Q: The target is inositol monophosphatase from Sulfolobaceae.

Target sequence: MREVLVKITKEIISFLYEEKDKQGIDKIIGKHGNDVTRVIDKKSEELIFDRLNHSGYKFMFVSEEAGVVNKENYEYIAIIDPLDGSTNYLNGIPWSSVSIAVYRRGEKDILSSFTGVVGNIFTKKIYSYDENFSYIDEEKISTPHPPDRLLILAYFSRSRLLSVKNFLDSLNADYKIRSLGSASLDMILVCTGKASIYFDVRGKLRNVDVAASSNFCKRLGIIPRNSRLEEIRVGIEKVEQIQEIILSSDQNLLNLIALSLQKA

Starting nanobody, numbered sequentially along the chain: QVQLQESGGGLVQAGGSLRLSCAASGSTSGIVLMGWYRQAPGKQRELLASIIRKGDALYADSVKDRFTISRDNAKNTVYLQINSLKPEDTAVYYCNSLTVTKDLRRSTYWGQGTQVTVSS

A model of the two together, with the target as the first chain:
């Protein structure tokens, strides 16, 4: 199944890359929660559904725009983010992705995916996993060394400013902090040894945003956690919100951010 | 360039207490966080507690009622008070530190460990 997902995702990211400068793709056609659905989001989602429906596998889809599709007759659950970082994509910031995480029928938890893929729309790199390994462009990878220099990928709202200030104040020096705009790609930077820590404490992430990247990281021994350092527990049978996520290969950075978040 | 030296381990009867010490030396000005971990034979190393320079502490749920971490900034030393010891607490106890230099270089240092053995 992994190879089928990789082939589909290569096609989808090529389509999205070619569509990025066309007129009308940003037209709002609906809303869900605090987000809007745009023409391009729907086009990506429909193409993914079409290719998966013609793959020979029977899927229930859990997808950002459409919600739950094909509840009655399926063998697998596909959790789909058809365009992660849509603001980046529409504004020409080259940090946006497509993700698909696949679960067997009867699985309940976000971390139980047996295969999946994240495709970077702009670099064309394909990140995928099977039951045991993670791959970059079909090359098997191992747990990386953490980066020597501290690079923080962070997302927070006004209500969490004091917690983040406490985290930053505990550092001995100035900091490098980024909000790059794609949760899945930010998590992959951490899990491939390019960034030190990722956290999102806005309460706005959903299972679809992080399902594939979380399972990619898991094969590398890097597990997404909440502020109590427990592994995240999120369902897979509908779109669900995640209040907070912390990700690092460095246990001390995990301890430091968790302490800062718990005090507030 | 940070050296950590644990002390205070040993043999103790169940229900007893020990105070572990971890003295930091070398380039200690960059220390952001210090912590205690333990590893029993055949098990993974587990976090017990962490403490920042200002004294705020994080505890693992499994030990928060029995263990207390503290620090003496003048001595660059952290302590772990371990009370109501059980045979299951038998392990090597490790001190650990996170340093961040002014140019944002991150380093982790480990002590050599101190054995704690709890007899029934």

A: All structures and changes in binding discussed here are computed, not measured.

Q: What does S29K/K102Y do to the starting design?

A: Predicted affinity decreases, so the start remains the working design. In the binder's CDR1, S29 only grazes target N172, whereas K29 makes a backbone hydrogen bond with it. CDR3 position 102 just brushes target A173 as either lysine or tyrosine, and binder R106 loses its packing against target P146. These small changes do not clearly explain the result.

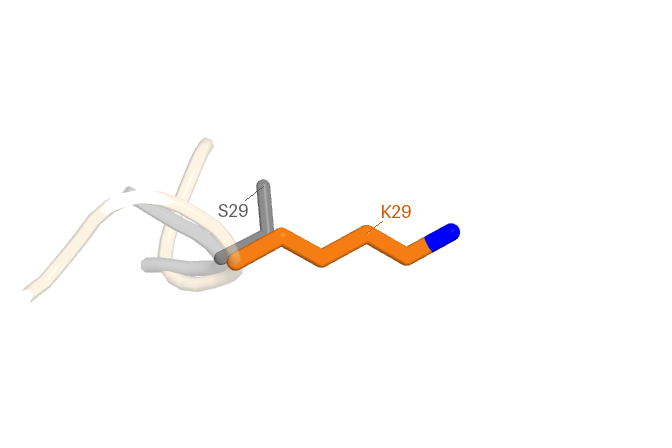
Close-up of S29K, with the old side chain gray and the new one orange; target residues, blue in close-ups, are too distant to appear here. Dashes in these pictures mark polar contacts in a single prediction; the discussion ignores those that don't recur across predictions.

Q: How does L98F/R105Y fare?

A: It is predicted to stabilize the complex and becomes the working design. Both swaps lie in CDR3. L98 rests against target N252, while F98 also reaches L253 and L256 on the same helix, a leucine patch suited to an aromatic ring. R105 lies against target R149, putting positive charges together; Y105 keeps that contact without the charge and adds target D148. Fuller packing, less repulsion or both could account for the gain.

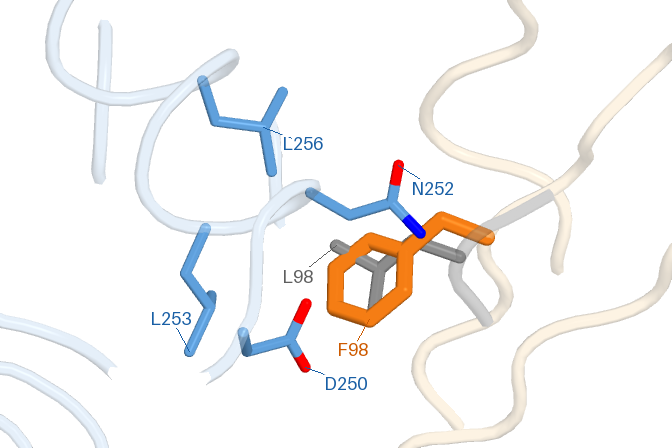
L98F beside target D250, N252, L253 and L256.

Q: What about A57S/L58P/V100I?

A: Predicted affinity decreases sharply, and the variant is dropped. In CDR2, L58 lies against target N255 and L259 and A57 skims L259, but neither P58 nor S57 holds a steady contact. The binder's framework residues Y37 and L47 also lose packing against that helix. In CDR3, I100 meets target L171 more fully than valine does. Proline may both remove a hydrophobic contact and distort the binder's strand, though its effect is not isolated.

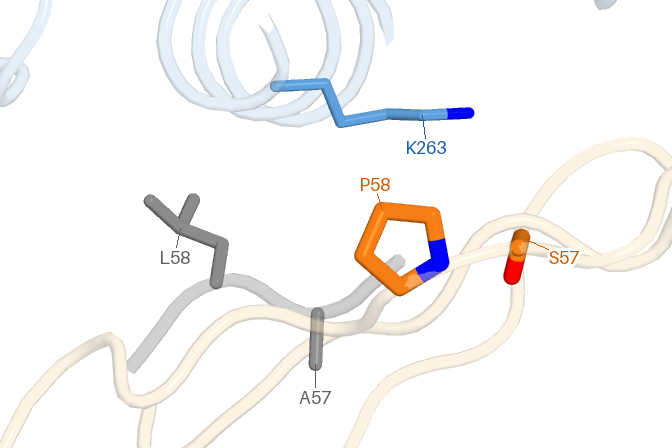
L58P and A57S near target K263, with the old binder laid onto the new pose.

Q: And A57N/L58G/R106K?

A: This variant is predicted to destabilize the complex greatly and is set aside. N57 stays at the fringe of the interface, while G58 has no side chain to replace leucine's packing on target N255 and L259. Binder S50 also loses its hydrogen bond to N255. In CDR3, K106 keeps arginine's salt bridge to target D250 and backbone bond to D148, but trades contacts with target P146 and P147 for L253. Both this variant and the previous one lose L58, which suggests that the leucine matters, although both also change A57.

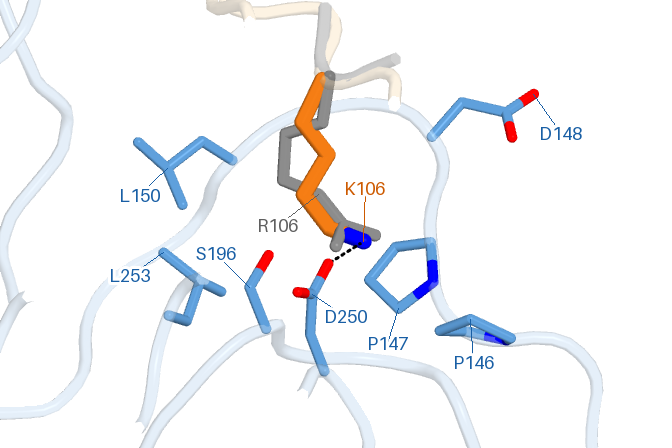
R106K among target P146, P147, D148, L150, S196, D250 and L253.

Q: What happens with S50Y alone?

A: There is a large decrease in predicted affinity, so S50 stays. This CDR2 serine hydrogen-bonds to target N255. Tyrosine bonds to that residue's backbone and lies against both it and target L259, but binder L47 and L58 lose their packing on N255. The bulky ring seems to make its contacts at its neighbours' expense.

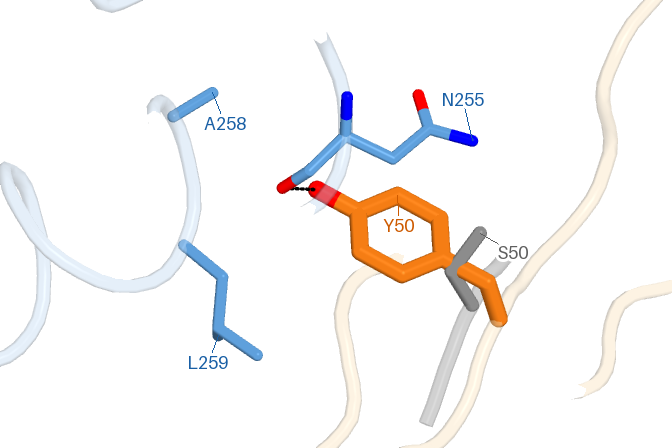
S50Y with target N255, A258 and L259.

Q: What is the effect of L104G?

A: Predicted affinity increases, and G104 joins the working design. The CDR3 leucine's packing against target D174, Y175 and K176 disappears, while the backbone hydrogen bond to target L150 survives. Binder K102 now pairs its backbone with that of target D174, binder V100 settles against target A173, and binder D56 meets target L259. Glycine's small size and flexibility may let the loop fit more closely, outweighing the lost side-chain contacts.

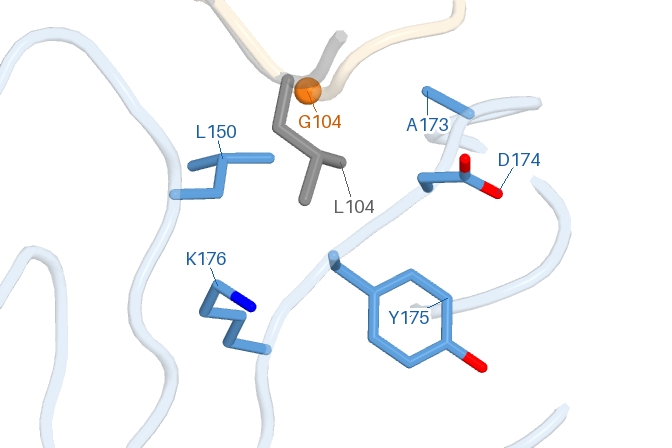
L104G with target L150, A173, D174, Y175 and K176.

Q: How does S50H/N96P compare?

A: It is predicted to destabilize the complex severely, and neither swap is kept. H50 touches target N255 without serine's hydrogen bond. At the base of CDR3, N96 hydrogen-bonds to target N252, whereas P96 has no lasting contact. Binder Y37 loses its bond to N255 as well. The asparagines of this target helix probably need well-placed polar partners, but the cost cannot be divided between the swaps.

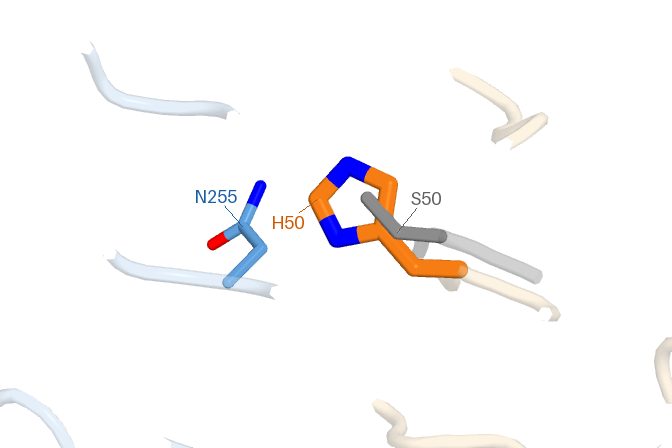
S50H next to target N255.

Q: And S50G?

A: Predicted affinity decreases, leaving the working design as it is. Glycine cannot supply serine's hydrogen bond to target N255. Binder N96 also loses its bond to target N252, and binder R106 its backbone pairing with target D148. Taken with tyrosine and histidine, this suggests that position 50 needs a side chain that is both small and able to hydrogen-bond.

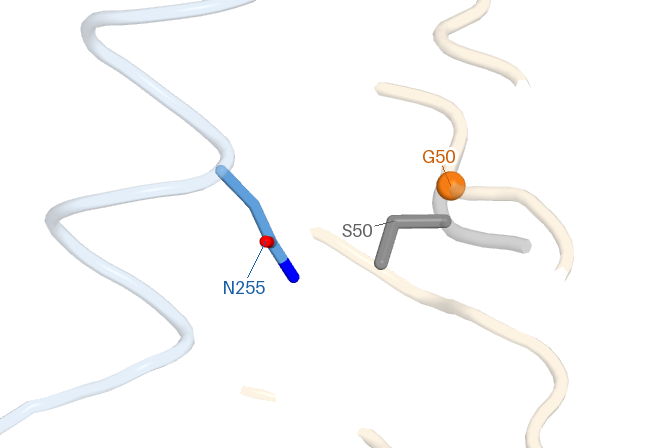
S50G next to target N255.

Q: What does V32L do?

A: The swap is predicted to destabilize the complex, so V32 remains. Either side chain at this CDR1 position sits against target L171, and nothing else shifts in the contacts, which leaves the result unexplained.

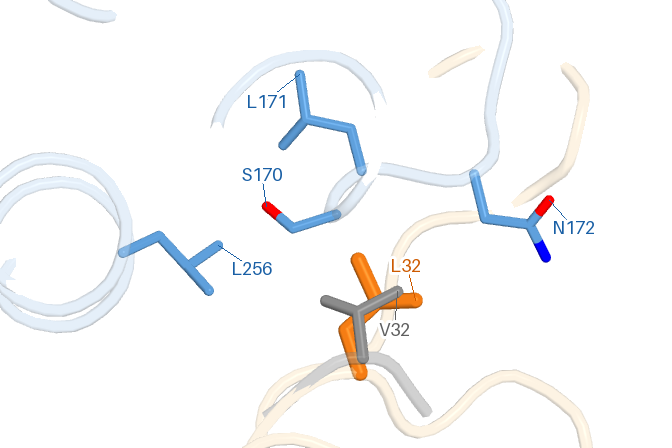
V32L with target S170, L171, N172 and L256.

Q: What about V100I/K102R/Y105R?

A: Predicted affinity increases, and all three CDR3 swaps enter the working design. V100 lies against target L150 and A173, whereas the larger I100 meets target L171, which binder V32 gives up. R102 keeps the backbone pairing with target D174. Position 105 returns to arginine, still touching target D148 and again close to the positive R149. However, binder D103 now packs against R149 and forms a salt bridge with it, which may offset the repulsion. No single swap can be given the credit.

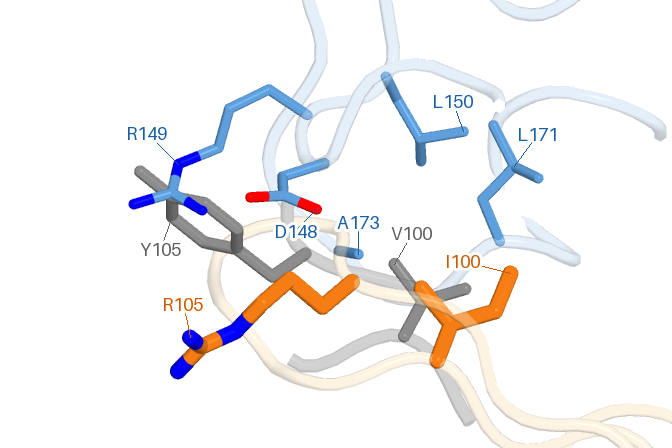
V100I and Y105R with target D148, R149, L150, L171 and A173.

Q: How does L33I/I100V/R102K turn out?

A: Predicted affinity decreases steeply, and the variant is not carried forward. In CDR1, L33 contacts target N252 and L256; I33 keeps both and adds N255. V100 moves back from target L171 to L150 and A173, and K102 retains the backbone bond to target D174. Elsewhere, binder F98 loses its packing on target L256, binder L58 on A258, and binder D103 on R149. Isoleucine branches nearer the backbone and may shift how the helix is seated, but the two reversions could also contribute.

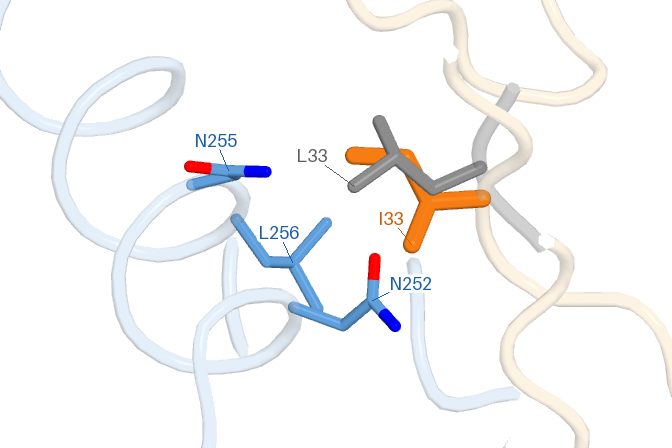
L33I with target N252, N255 and L256.

Q: What happens with D103S?

A: Predicted affinity is essentially unchanged, and the working design keeps D103. This CDR3 aspartate packs against target R149 and forms a salt bridge with it, while serine only skims target R149 and D174. The close approach of binder R105 to R149 also disappears, so a lost attraction and a lost repulsion may roughly cancel.

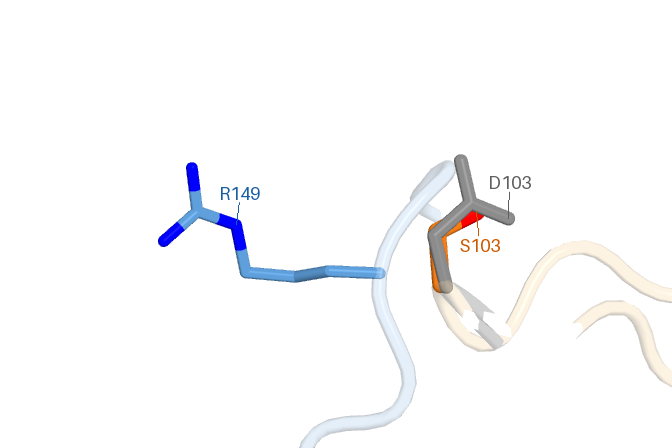
D103S beside target R149.

Q: And F98N/D103W/G104I?

A: These CDR3 swaps are predicted to destabilize the complex greatly, and none is retained. No reliable binding arrangement emerges, so only the old contacts offer clues. Asparagine removes the ring that covers target L253 and L256, tryptophan removes the charge paired with target R149, and isoleucine puts a branched side chain where glycine allows flexibility. Any of these could contribute.

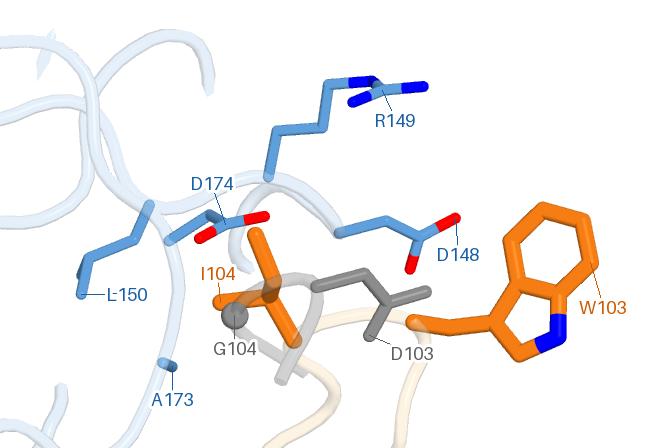
G104I and D103W with target D148, R149, L150, A173 and D174.

Q: What does F98E/D103Y/T108D give?

A: It gives a large decrease in predicted affinity and is discarded. The binder's placement is again too uncertain to describe new contacts. In the working design, F98 covers the target's leucine patch, D103 pairs with target R149, and T108, also in CDR3, hydrogen-bonds to target N252. Acidic residues at 98 and 108 could be costly to bury or be repelled by target D250, but that is only an inference.

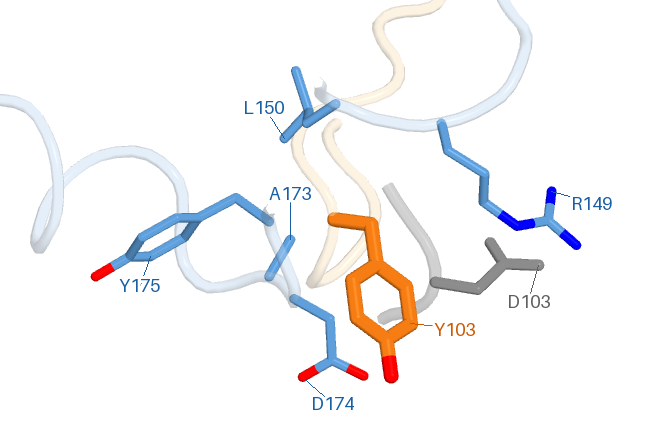
D103Y with target R149, L150, A173, D174 and Y175, the variant laid onto the earlier design's pose.

Q: How does G104S fare?

A: It is predicted to destabilize the complex, so G104 stays. Glycine here only lightly touches the target loops around L150 and D174. Serine packs against L150 and hydrogen-bonds to its backbone, but binder D103 loses its salt bridge and packing with target R149, and binder R105 leaves target D148. As with leucine, a side chain here seems to gain local contacts while worsening the fit of the surrounding loop.

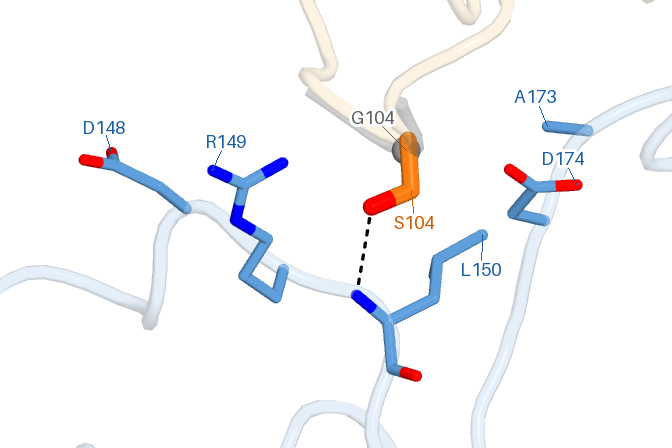
G104S with target D148, R149, L150, A173 and D174.

Q: What about L33I/T101P?

A: Predicted affinity decreases sharply, and the working design stands. I33 touches target N252 and L256 just as leucine does, and CDR3 position 101 merely brushes target A173 either way. Yet binder R102 loses its backbone bond to target D174, binder D103 its packing on R149, and binder L58 its contact with A258. Proline may bend the loop out of register. Both variants carrying L33I fare very poorly and lose those same two packing contacts, which casts suspicion on that swap, though it never appears alone.

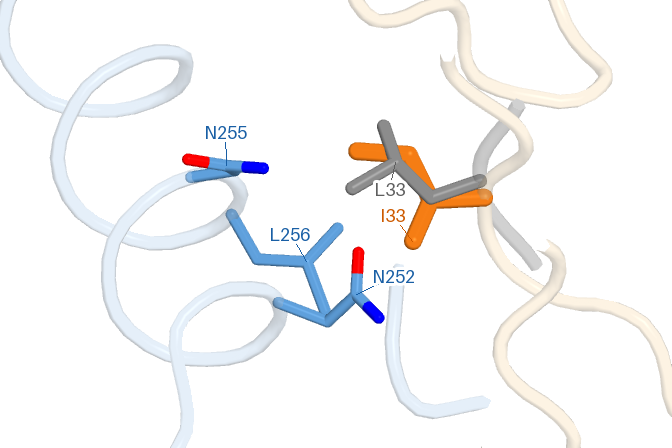
L33I beside target N252, N255 and L256.

Q: Which design comes out best overall?

A: It is the one carrying L98F/V100I/K102R/L104G, with position 105 back at its original arginine. Its predicted affinity is far higher than that of the start, and its interface is modelled with confidence.

Final sequence: QVQLQESGGGLVQAGGSLRLSCAASGSTSGIVLMGWYRQAPGKQRELLASIIRKGDALYADSVKDRFTISRDNAKNTVYLQINSLKPEDTAVYYCNSFTITRDGRRSTYWGQGTQVTVSS

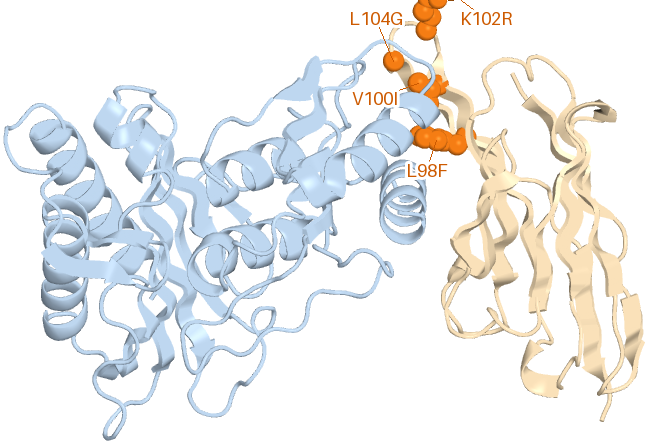
The whole final complex, with the target pale blue, the binder pale orange and the side chains that differ from the start as orange spheres.

Q: So what does this target want from a binder?

A: The predictions favor a close fit along the target helix from Q251 to K263. Binder L33 and F98 supply hydrophobic packing around target L256, while binder I52 and L58 cover L259 and binder D56 pairs with K263. The target's asparagines take polar partners: binder N96 and T108 for N252, and binder Y37 for N255. Serine is the preferred residue among those tried at binder position 50, although its bond to N255 is not evident in the final model.

Against the target's loops, the predictions favor a CDR3 with glycine at 104, a hydrophobic residue at 100, backbone pairing between R102 and target D174, and a positive side chain at 106 to meet target D250. The salt bridge from binder D103 appears dispensable.

The swaps to avoid on direct evidence are tyrosine or glycine at binder position 50, leucine at 32, and serine or leucine at 104. Combined variants also argue, less certainly, against losing L58, isoleucine at 33, polar or acidic residues at 98, and proline at 96 or 101. A new contact is best judged by what happens to its neighbours, since several variants gain one while predicted affinity decreases.